# Covering an aromatic helix face on an MPN domain protein

A surface that mixes aromatic rings with charged groups poses a chemical problem: a partner must cover the nonpolar atoms without stranding the polar ones away from water. This site, on an MPN domain-containing protein from Paenibacillus, has that mixture. Its partner here is a minibinder of 63 residues.

Target sequence: MKSQLLHITTQAYDRLIASCLEALPREACGILTGEQDIGKIIDVAAISNVHPSPSAAFAFAPDDWVKAYYRMQKSRQSLLGFFHSHPTSPPHPSTADELGIHTDDLLLSYWIISLQQPLQPEIQAYCYMNGCFQPAQWAIAD

Starting binder: MKDRPPYTPEEEEMMLEEALRRLRERGLKPGPDGSPFTLEEIMRMMDEVFDEVMPMMARLLGQ

Predicted structure:
Amino acid sequence: MKSQLLHITTQAYDRLIASCLEALPREACGILTGEQDIGKIIDVAAISNVHPSPSAAFAFAPDDWVKAYYRMQKSRQSLLGFFHSHPTSPPHPSTADELGIHTDDLLLSYWIISLQQPLQPEIQAYCYMNGCFQPAQWAIAD
Amino acid sequence: MKDRPPYTPEEEEMMLEEALRRLRERGLKPGPDGSPFTLEEIMRMMDEVFDEVMPMMARLLGQ
Repeated sequence: MKSQLLHITTQAYDRLIASCLEALPREACGILTGEQDIGKIIDVAAISNVHPSPSAAFAFAPDDWVKAYYRMQKSRQSLLGFFHSHPTSPPHPSTADELGIHTDDLLLSYWIISLQQPLQPEIQAYCYMNGCFQPAQWAIAD
Repeated sequence: MKDRPPYTPEEEEMMLEEALRRLRERGLKPGPDGSPFTLEEIMRMMDEVFDEVMPMMARLLGQ
């Protein structure tokens, strides 16, 4: 079975883009949640970026991470992925991204939103497999 | 599963404050200084803490 087509609802997609735009000129970051059985992303929780150089990198504020995780469990949703934005670069993993936030869980996806052109955001999703980020296709599915 | 009554904002704050207190006891620091743990370590700590706190809060709230 092909498992690289990722699904996100219209509402979650719009919230993802809005969250990334609101963070400018800083990188936005956060989690993507939804129904584990289907793997569809239905919600987005932005987490404060507390990296010392927040226009070029991100780090989750630990307290906000905990709150987002709690609210995900309260809503009976599962963690399906992570996102962050690149205010001035393409939606490709940087060296810091390659060394940073990922796990061995093959069900998680990693979404990078480029805002080089804020009126035309460019989105690329990835799965982490065999020690690297591999591009994945995605579609809006309501 | 049977639906739980939603927590009020005050009850949610109490739950989160207790969860954060327990995470601090396990070494999670507030703010940027809390980043020495990996994502996987923080997620495991959160799972453990919420497994402790959520049943306790349900009992205190009569659920």

A target helix presents W65, V66, Y69 and Y70 among the polar D63, K67, Q73 and K74, with strand residues L79 and F82 nearby. The starting binder lays two helices against this surface and serves as the first running best. All structures and outcomes that follow come from computer prediction, with no laboratory measurement behind them.

## 1. D3E and I42L

With D3E and I42L included, the binder is predicted to track the running best closely. Neither acid at loop position 3 keeps a steady contact. In the second helix, I42 only grazes target W65, whereas leucine packs against target F60, W65 and I101 and makes a backbone hydrogen bond to W65. However, the pose shifts and binder D47 loses its hydrogen bonds to target Y69 and Q73, perhaps cancelling the gain. Neither swap is kept.

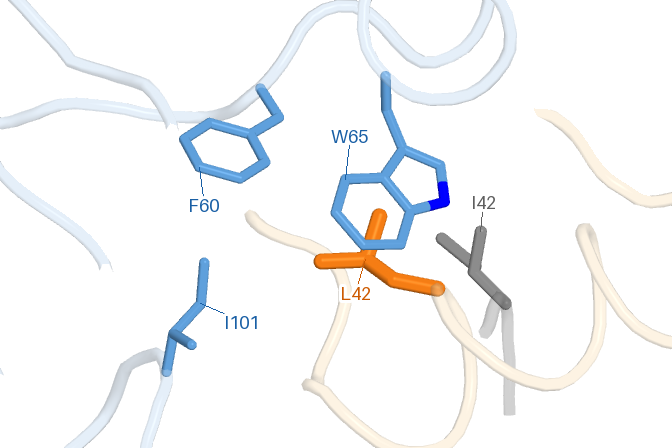
I42L beside target F60, W65 and I101, with the old side chain gray, the new one orange and target residues blue. Dashes in these pictures mark polar contacts in a single prediction; some don't hold up in repeat predictions, and the text doesn't count them.

## 2. L23H

Bearing L23H, the binder is predicted to bind far less strongly. L23, in the first helix, rests on target V66; with histidine, no reliable placement emerges. A polar ring is probably a poor partner for valine's hydrocarbon surface. Leucine stays.

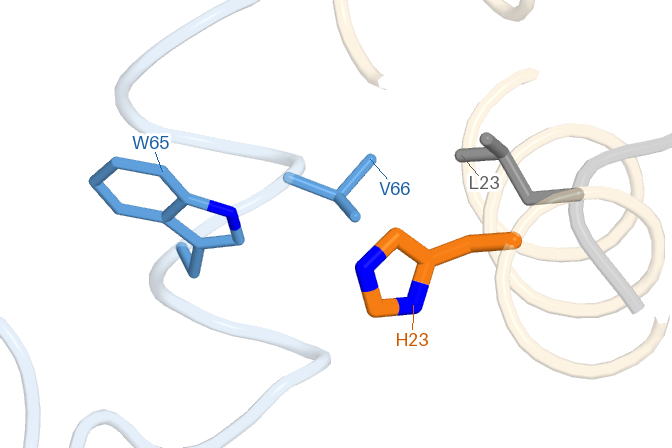
L23H with target W65 and V66.

## 3. F50E

Adding F50E should make predicted binding much weaker. From the second helix, F50 covers target V66 and Y70, while the glutamate candidate has no dependable pose. The likely cost is putting a charge that prefers water where a nonpolar ring sat. The swap is dropped.

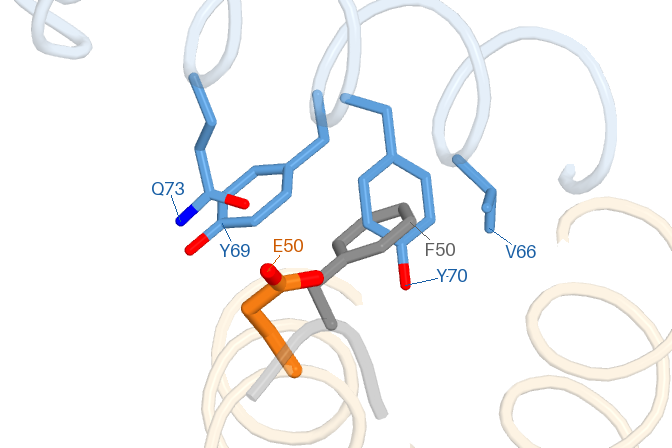
F50E with target V66, Y69, Y70 and Q73.

## 4. R4K

With R4K in place, computed affinity stays close to that of the running best. R4, in the binder's N-terminal loop, only brushes target R76, and lysine holds no steady contact. Exchanging one flexible cation for another seems to matter little here, and the swap is not retained.

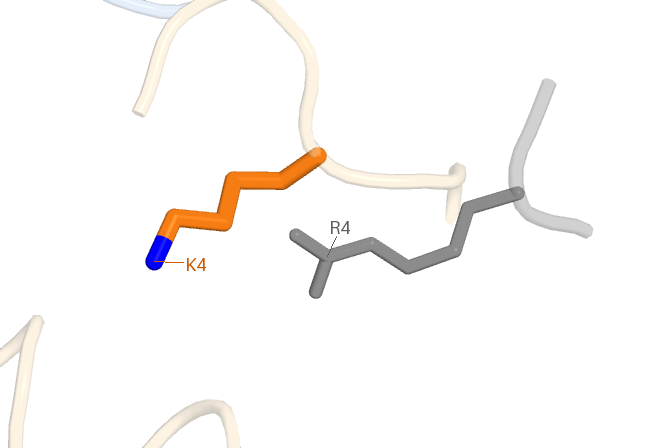
R4K, with the old binder laid onto the new pose and no target residue near enough to draw.

## 5. E12L

The candidate bearing E12L is expected to bind far less strongly. E12, in the first helix, lies against target Y70, and its replacement leaves the pose uncertain. Leucine might seem a natural partner for a ring, but tyrosine also has a hydroxyl, and target R71 and K74 are nearby. This polar rim may call for an acid. E12 stays.

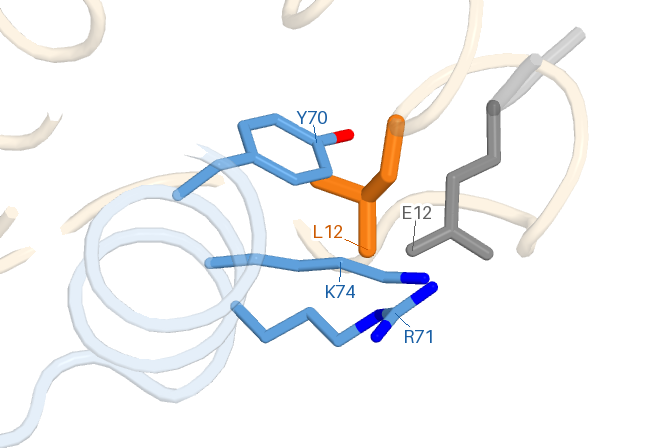
E12L laid onto the earlier design's pose, with target Y70, R71 and K74.

## 6. P30Q

Adding P30Q should leave modelled binding about the same. P30, in the loop joining the binder's helices, has no lasting contact, whereas glutamine reaches target P62. Binder E12 also gains a hydrogen bond to target Y70. These additions bring no evident benefit, so the starting design remains the running best.

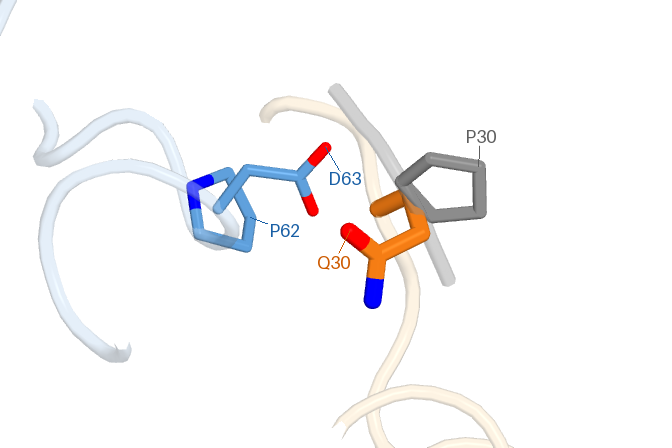
P30Q with target P62 and D63.

## 7. R4F

As long as R4F is included, the binder is predicted to outbind the running best by a wide margin. Where arginine skimmed target R76, phenylalanine settles against target Y70, Q73 and K74. A ring can cover both the tyrosine and the methylene stems of its polar neighbours, which plausibly anchors the loop as neither cation did.

Elsewhere, binder M1 meets target Q77 and binder E12 hydrogen-bonds to target Y70, although binder L16 and F50 lose some packing. R4F is carried forward.

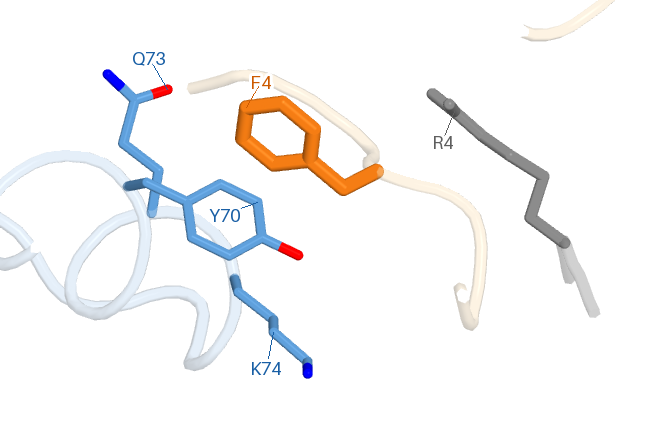
R4F with target Y70, Q73 and K74, the old binder laid onto the new pose.

## 8. E40I and D47S

Bearing E40I and D47S in its second helix, the binder has lower predicted affinity. E40 sits near the like charge of target D104 but hydrogen-bonds to its backbone; isoleucine gives up both and lies against target F82, T103 and L108. D47 hydrogen-bonds to target Y69 and Q73, whereas the shorter serine scarcely reaches Y69. The lost bonds may outweigh the relief from repulsion, though neither swap is tested alone. Both are dropped.

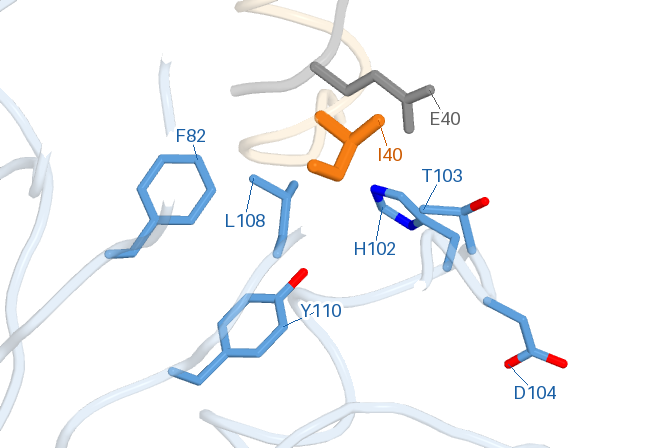
E40I with target F82, T103, D104 and L108 among its neighbours.

## 9. P30A and D33P

Adding P30A and D33P is expected to tighten binding. Alanine turns a glancing contact with target P62 into packing. D33 had no steady partner, but proline nestles against target F58, F60 and F82, and binder G31 forms a backbone-to-backbone hydrogen bond with target F60. Binder D47 loses its bonds to target Y69 and Q73.

A rigid, nonpolar proline plausibly suits this aromatic cluster better than aspartate, but the gain belongs to the pair. Both join the running best.

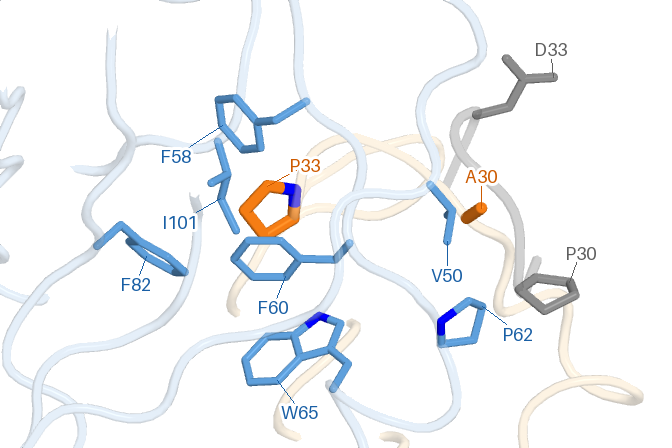
D33P and P30A near target F58, F60, P62 and F82, the old binder laid onto the new pose.

## 10. F50E

With F50E included in this newer background, the binder is predicted to fall far short of the running best. F50 spans target V66, Y69 and Y70, while glutamate keeps no steady contact. Other second-helix residues find new partners, but binder L39 and M43 leave target F82 and L79, respectively. The revised loops evidently cannot compensate for the missing ring, and F50 stays.

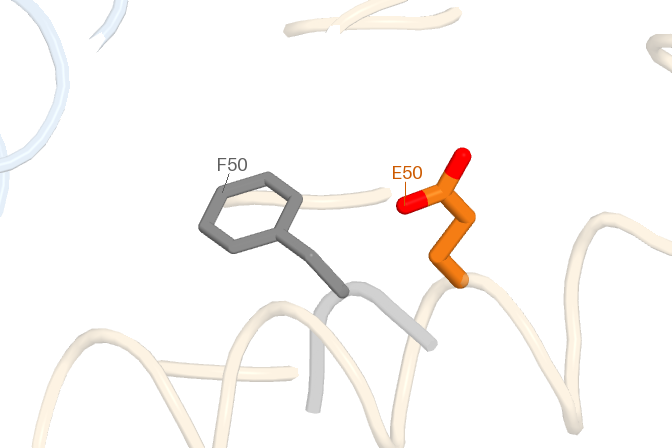
F50E, with the old binder laid onto the new pose and no target residue within drawing range.

## 11. L16V

Bearing L16V, the binder is computed to bind much less strongly. L16 reaches from the first helix to target Y70; valine meets target K67 instead. Binder L23, L28 and P33 also lose contacts. Valine is shorter and less comfortable in a helix, and either property could unsettle packing well beyond its own position. Leucine is retained.

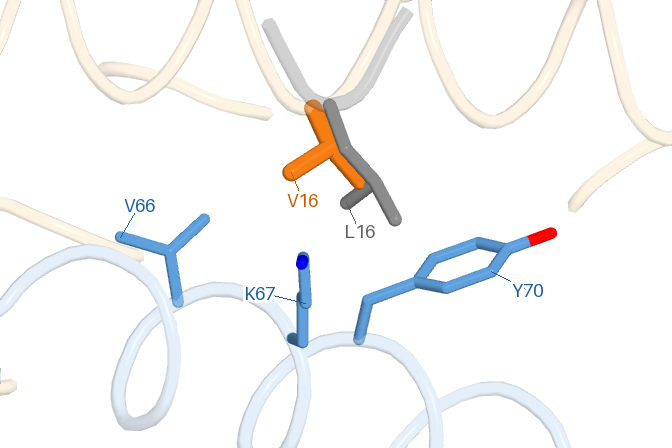
L16V with target V66, K67 and Y70.

## 12. F4W and G31R

Adding F4W and G31R should weaken predicted binding. Tryptophan keeps phenylalanine's contacts with target Y70, Q73 and K74 and adds a hydrogen bond to Q73. Arginine finds no steady partner, and the backbone bond between binder G31 and target F60 disappears. Glycine may permit a loop shape that arginine resists, although a cost from the bulkier tryptophan cannot be excluded. Neither swap is kept.

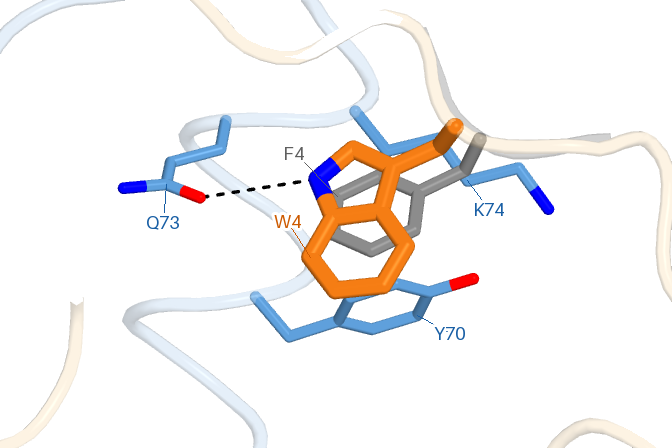
F4W with target Y70, Q73 and K74.

## 13. L16F and L39K

As long as L16F and L39K are included, the binder is expected to underperform the running best. Phenylalanine extends the contact at position 16 from target Y70 to V66 and K67. In the second helix, L39 lies on target L79 and F82, while lysine sits among target F58, F60, W65 and F82. Binder G31 and P33 both lose their hold on target F60. A charge in nonpolar surroundings, crowding by the new ring, or both could be responsible. The pair is set aside.

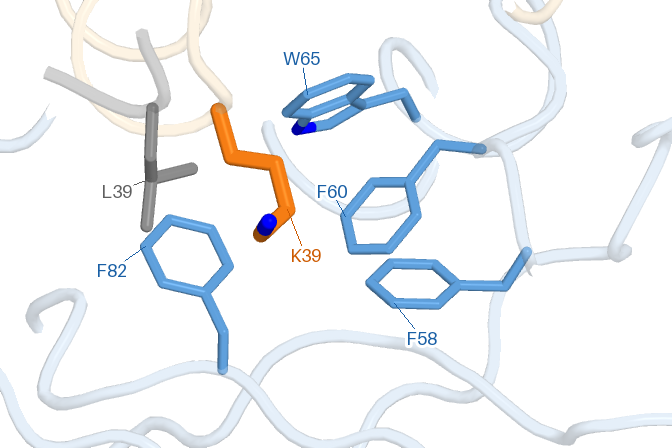
L39K with target F58, F60, W65 and F82, the old binder laid onto the new pose.

## 14. M15F

Bearing M15F, the binder is predicted to bind more strongly. Both side chains reach from the first helix to target Y70, but a flat, less flexible ring may fit the tyrosine better. Binder L16 also regains target K67, while target W65 gains packing from binder L39 and a hydrogen bond with the backbone of binder P33. M15F enters the running best.

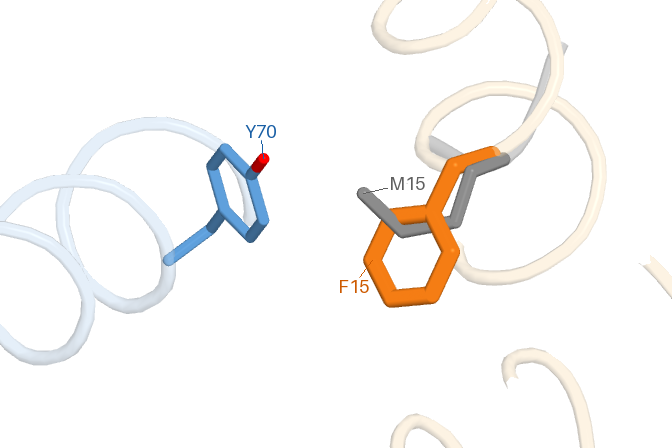
M15F with target Y70.

## 15. P33R and T38S

Adding P33R and T38S should loosen modelled binding. P33 sits against target F60, W65 and F82; arginine turns to target F58, A96 and D97, forming a salt bridge with the last. Binder loop position 38 makes only marginal contact with either side chain. The salt bridge seems a poor exchange for proline's fit among the rings, though T38S may contribute. Both swaps are dropped.

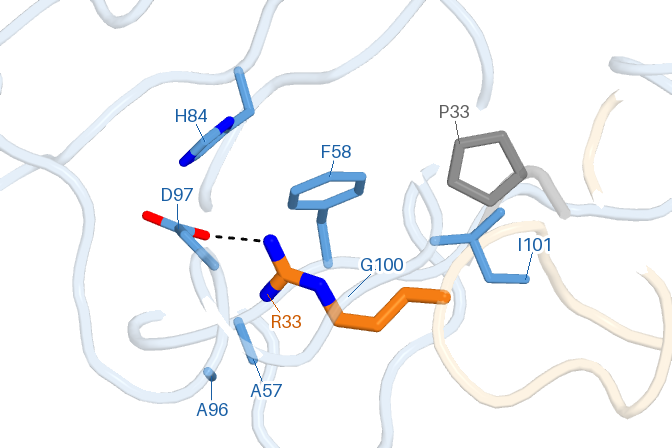
P33R near target F58, A96 and D97, the old binder laid onto the new pose.

## 16. L16S and L20P

With L16S and L20P included, predicted binding falls far below that of the running best. L16 covers target K67 and Y70, and L20 covers target P62 and D63; the altered binder cannot be placed with confidence. Serine removes nonpolar surface and proline interrupts helical hydrogen bonding, so the first helix may lose both grip and shape. Both leucines stay.

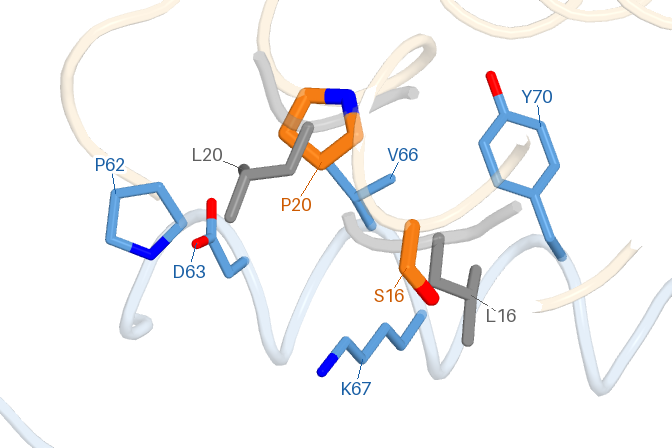
L20P and L16S with target P62, D63, V66, K67 and Y70.

## 17. F4L and L28M

Bearing F4L and L28M, the binder has essentially unchanged predicted affinity. Leucine meets target Y70, Q73 and K74, as phenylalanine does. In the connecting loop, methionine keeps L28's contact with target P62 and adds target W65 and V66. Position 4 may therefore need nonpolar bulk more than aromaticity, unless methionine is masking a loss. The running best stands.

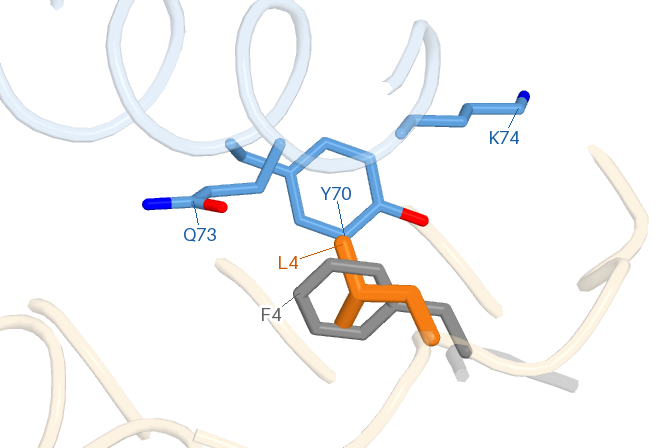
F4L with target Y70, Q73 and K74.

## 18. P55E

Adding P55E should make little difference to computed binding. Neither residue at this second-helix position holds a steady target contact, which probably explains the tolerance for charge. Binder K2 and L39 pick up contacts without evident benefit, and the swap is not carried forward.

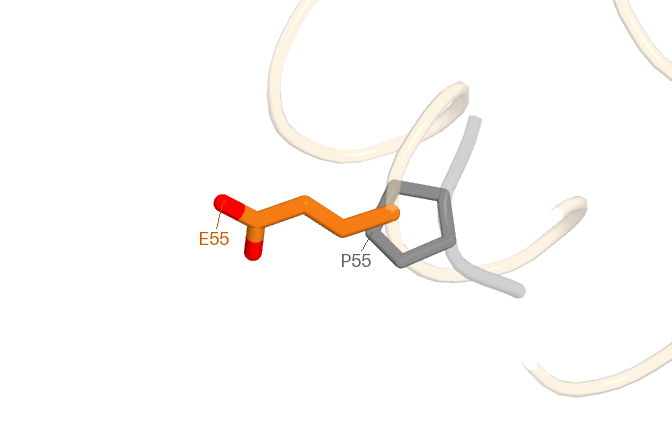
P55E, with no target residue close enough to show.

## 19. F50I

As long as F50I is included, the binder is predicted to trail the running best. Phenylalanine bridges target V66, Y69 and Y70, while isoleucine reaches only Y69, and binder P33 loses contact with target W65. The penalty is milder than with glutamate, suggesting that nonpolar character helps but the ring's breadth also matters. F50 stays.

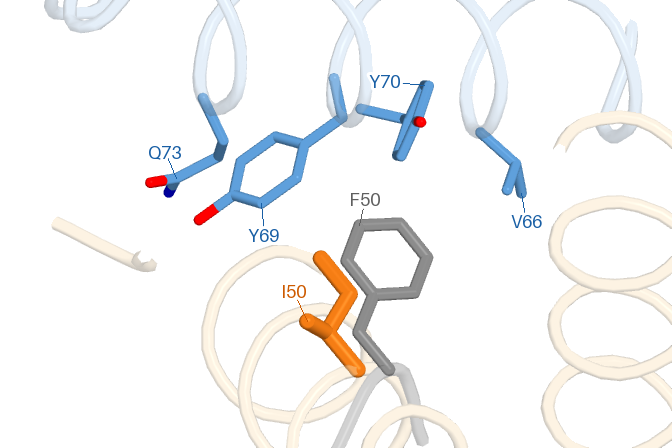
F50I with target V66, Y69, Y70 and Q73.

## What the target asks of a binder

The overall best is candidate 14, which carries R4F, M15F, P30A and D33P. Its interface is modelled with confidence, and its predicted binding is far better than that of the start.

Final binder: MKDFPPYTPEEEEMFLEEALRRLRERGLKAGPPGSPFTLEEIMRMMDEVFDEVMPMMARLLGQ

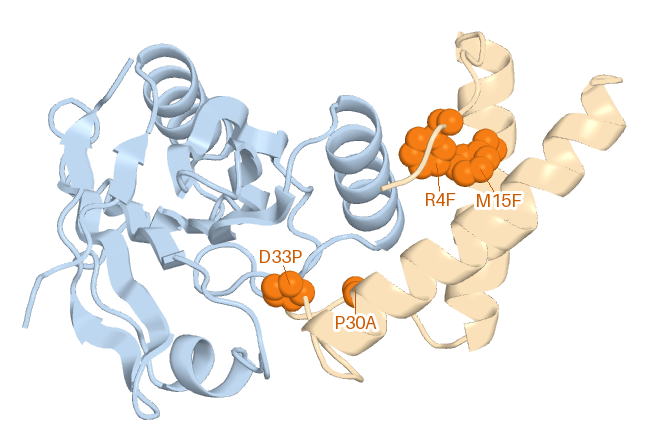
The final complex, with the target pale blue, the binder pale orange and side chains that differ from the start as orange spheres.

The predictions favor a nonpolar collar around target Y70: phenylalanine, or possibly leucine, at binder position 4, phenylalanine at 15 and 50, and leucine at 16. At its rim they favor binder E12, which in the final complex hydrogen-bonds to target Y70 and forms a salt bridge with target K74. Binder L20 and L23 extend the cover toward target P62 and V66.

Around target F60, W65 and F82, the favored arrangement is a loop containing binder A30, G31 and P33, backed by nonpolar L39. Binder D47 supplies hydrogen bonds to target Y69 and Q73. These preferences, like that for binder L20, rest on paired swaps and are less certain individually.

The predictions argue against charge or reduced bulk at binder position 50, a shorter side chain at 16, histidine at 23, leucine at 12 and, probably, proline within the first helix. Overall, they favor well-fitted hydrocarbon over the target's rings, with polar partners kept for the hydroxyls and charges at the edge.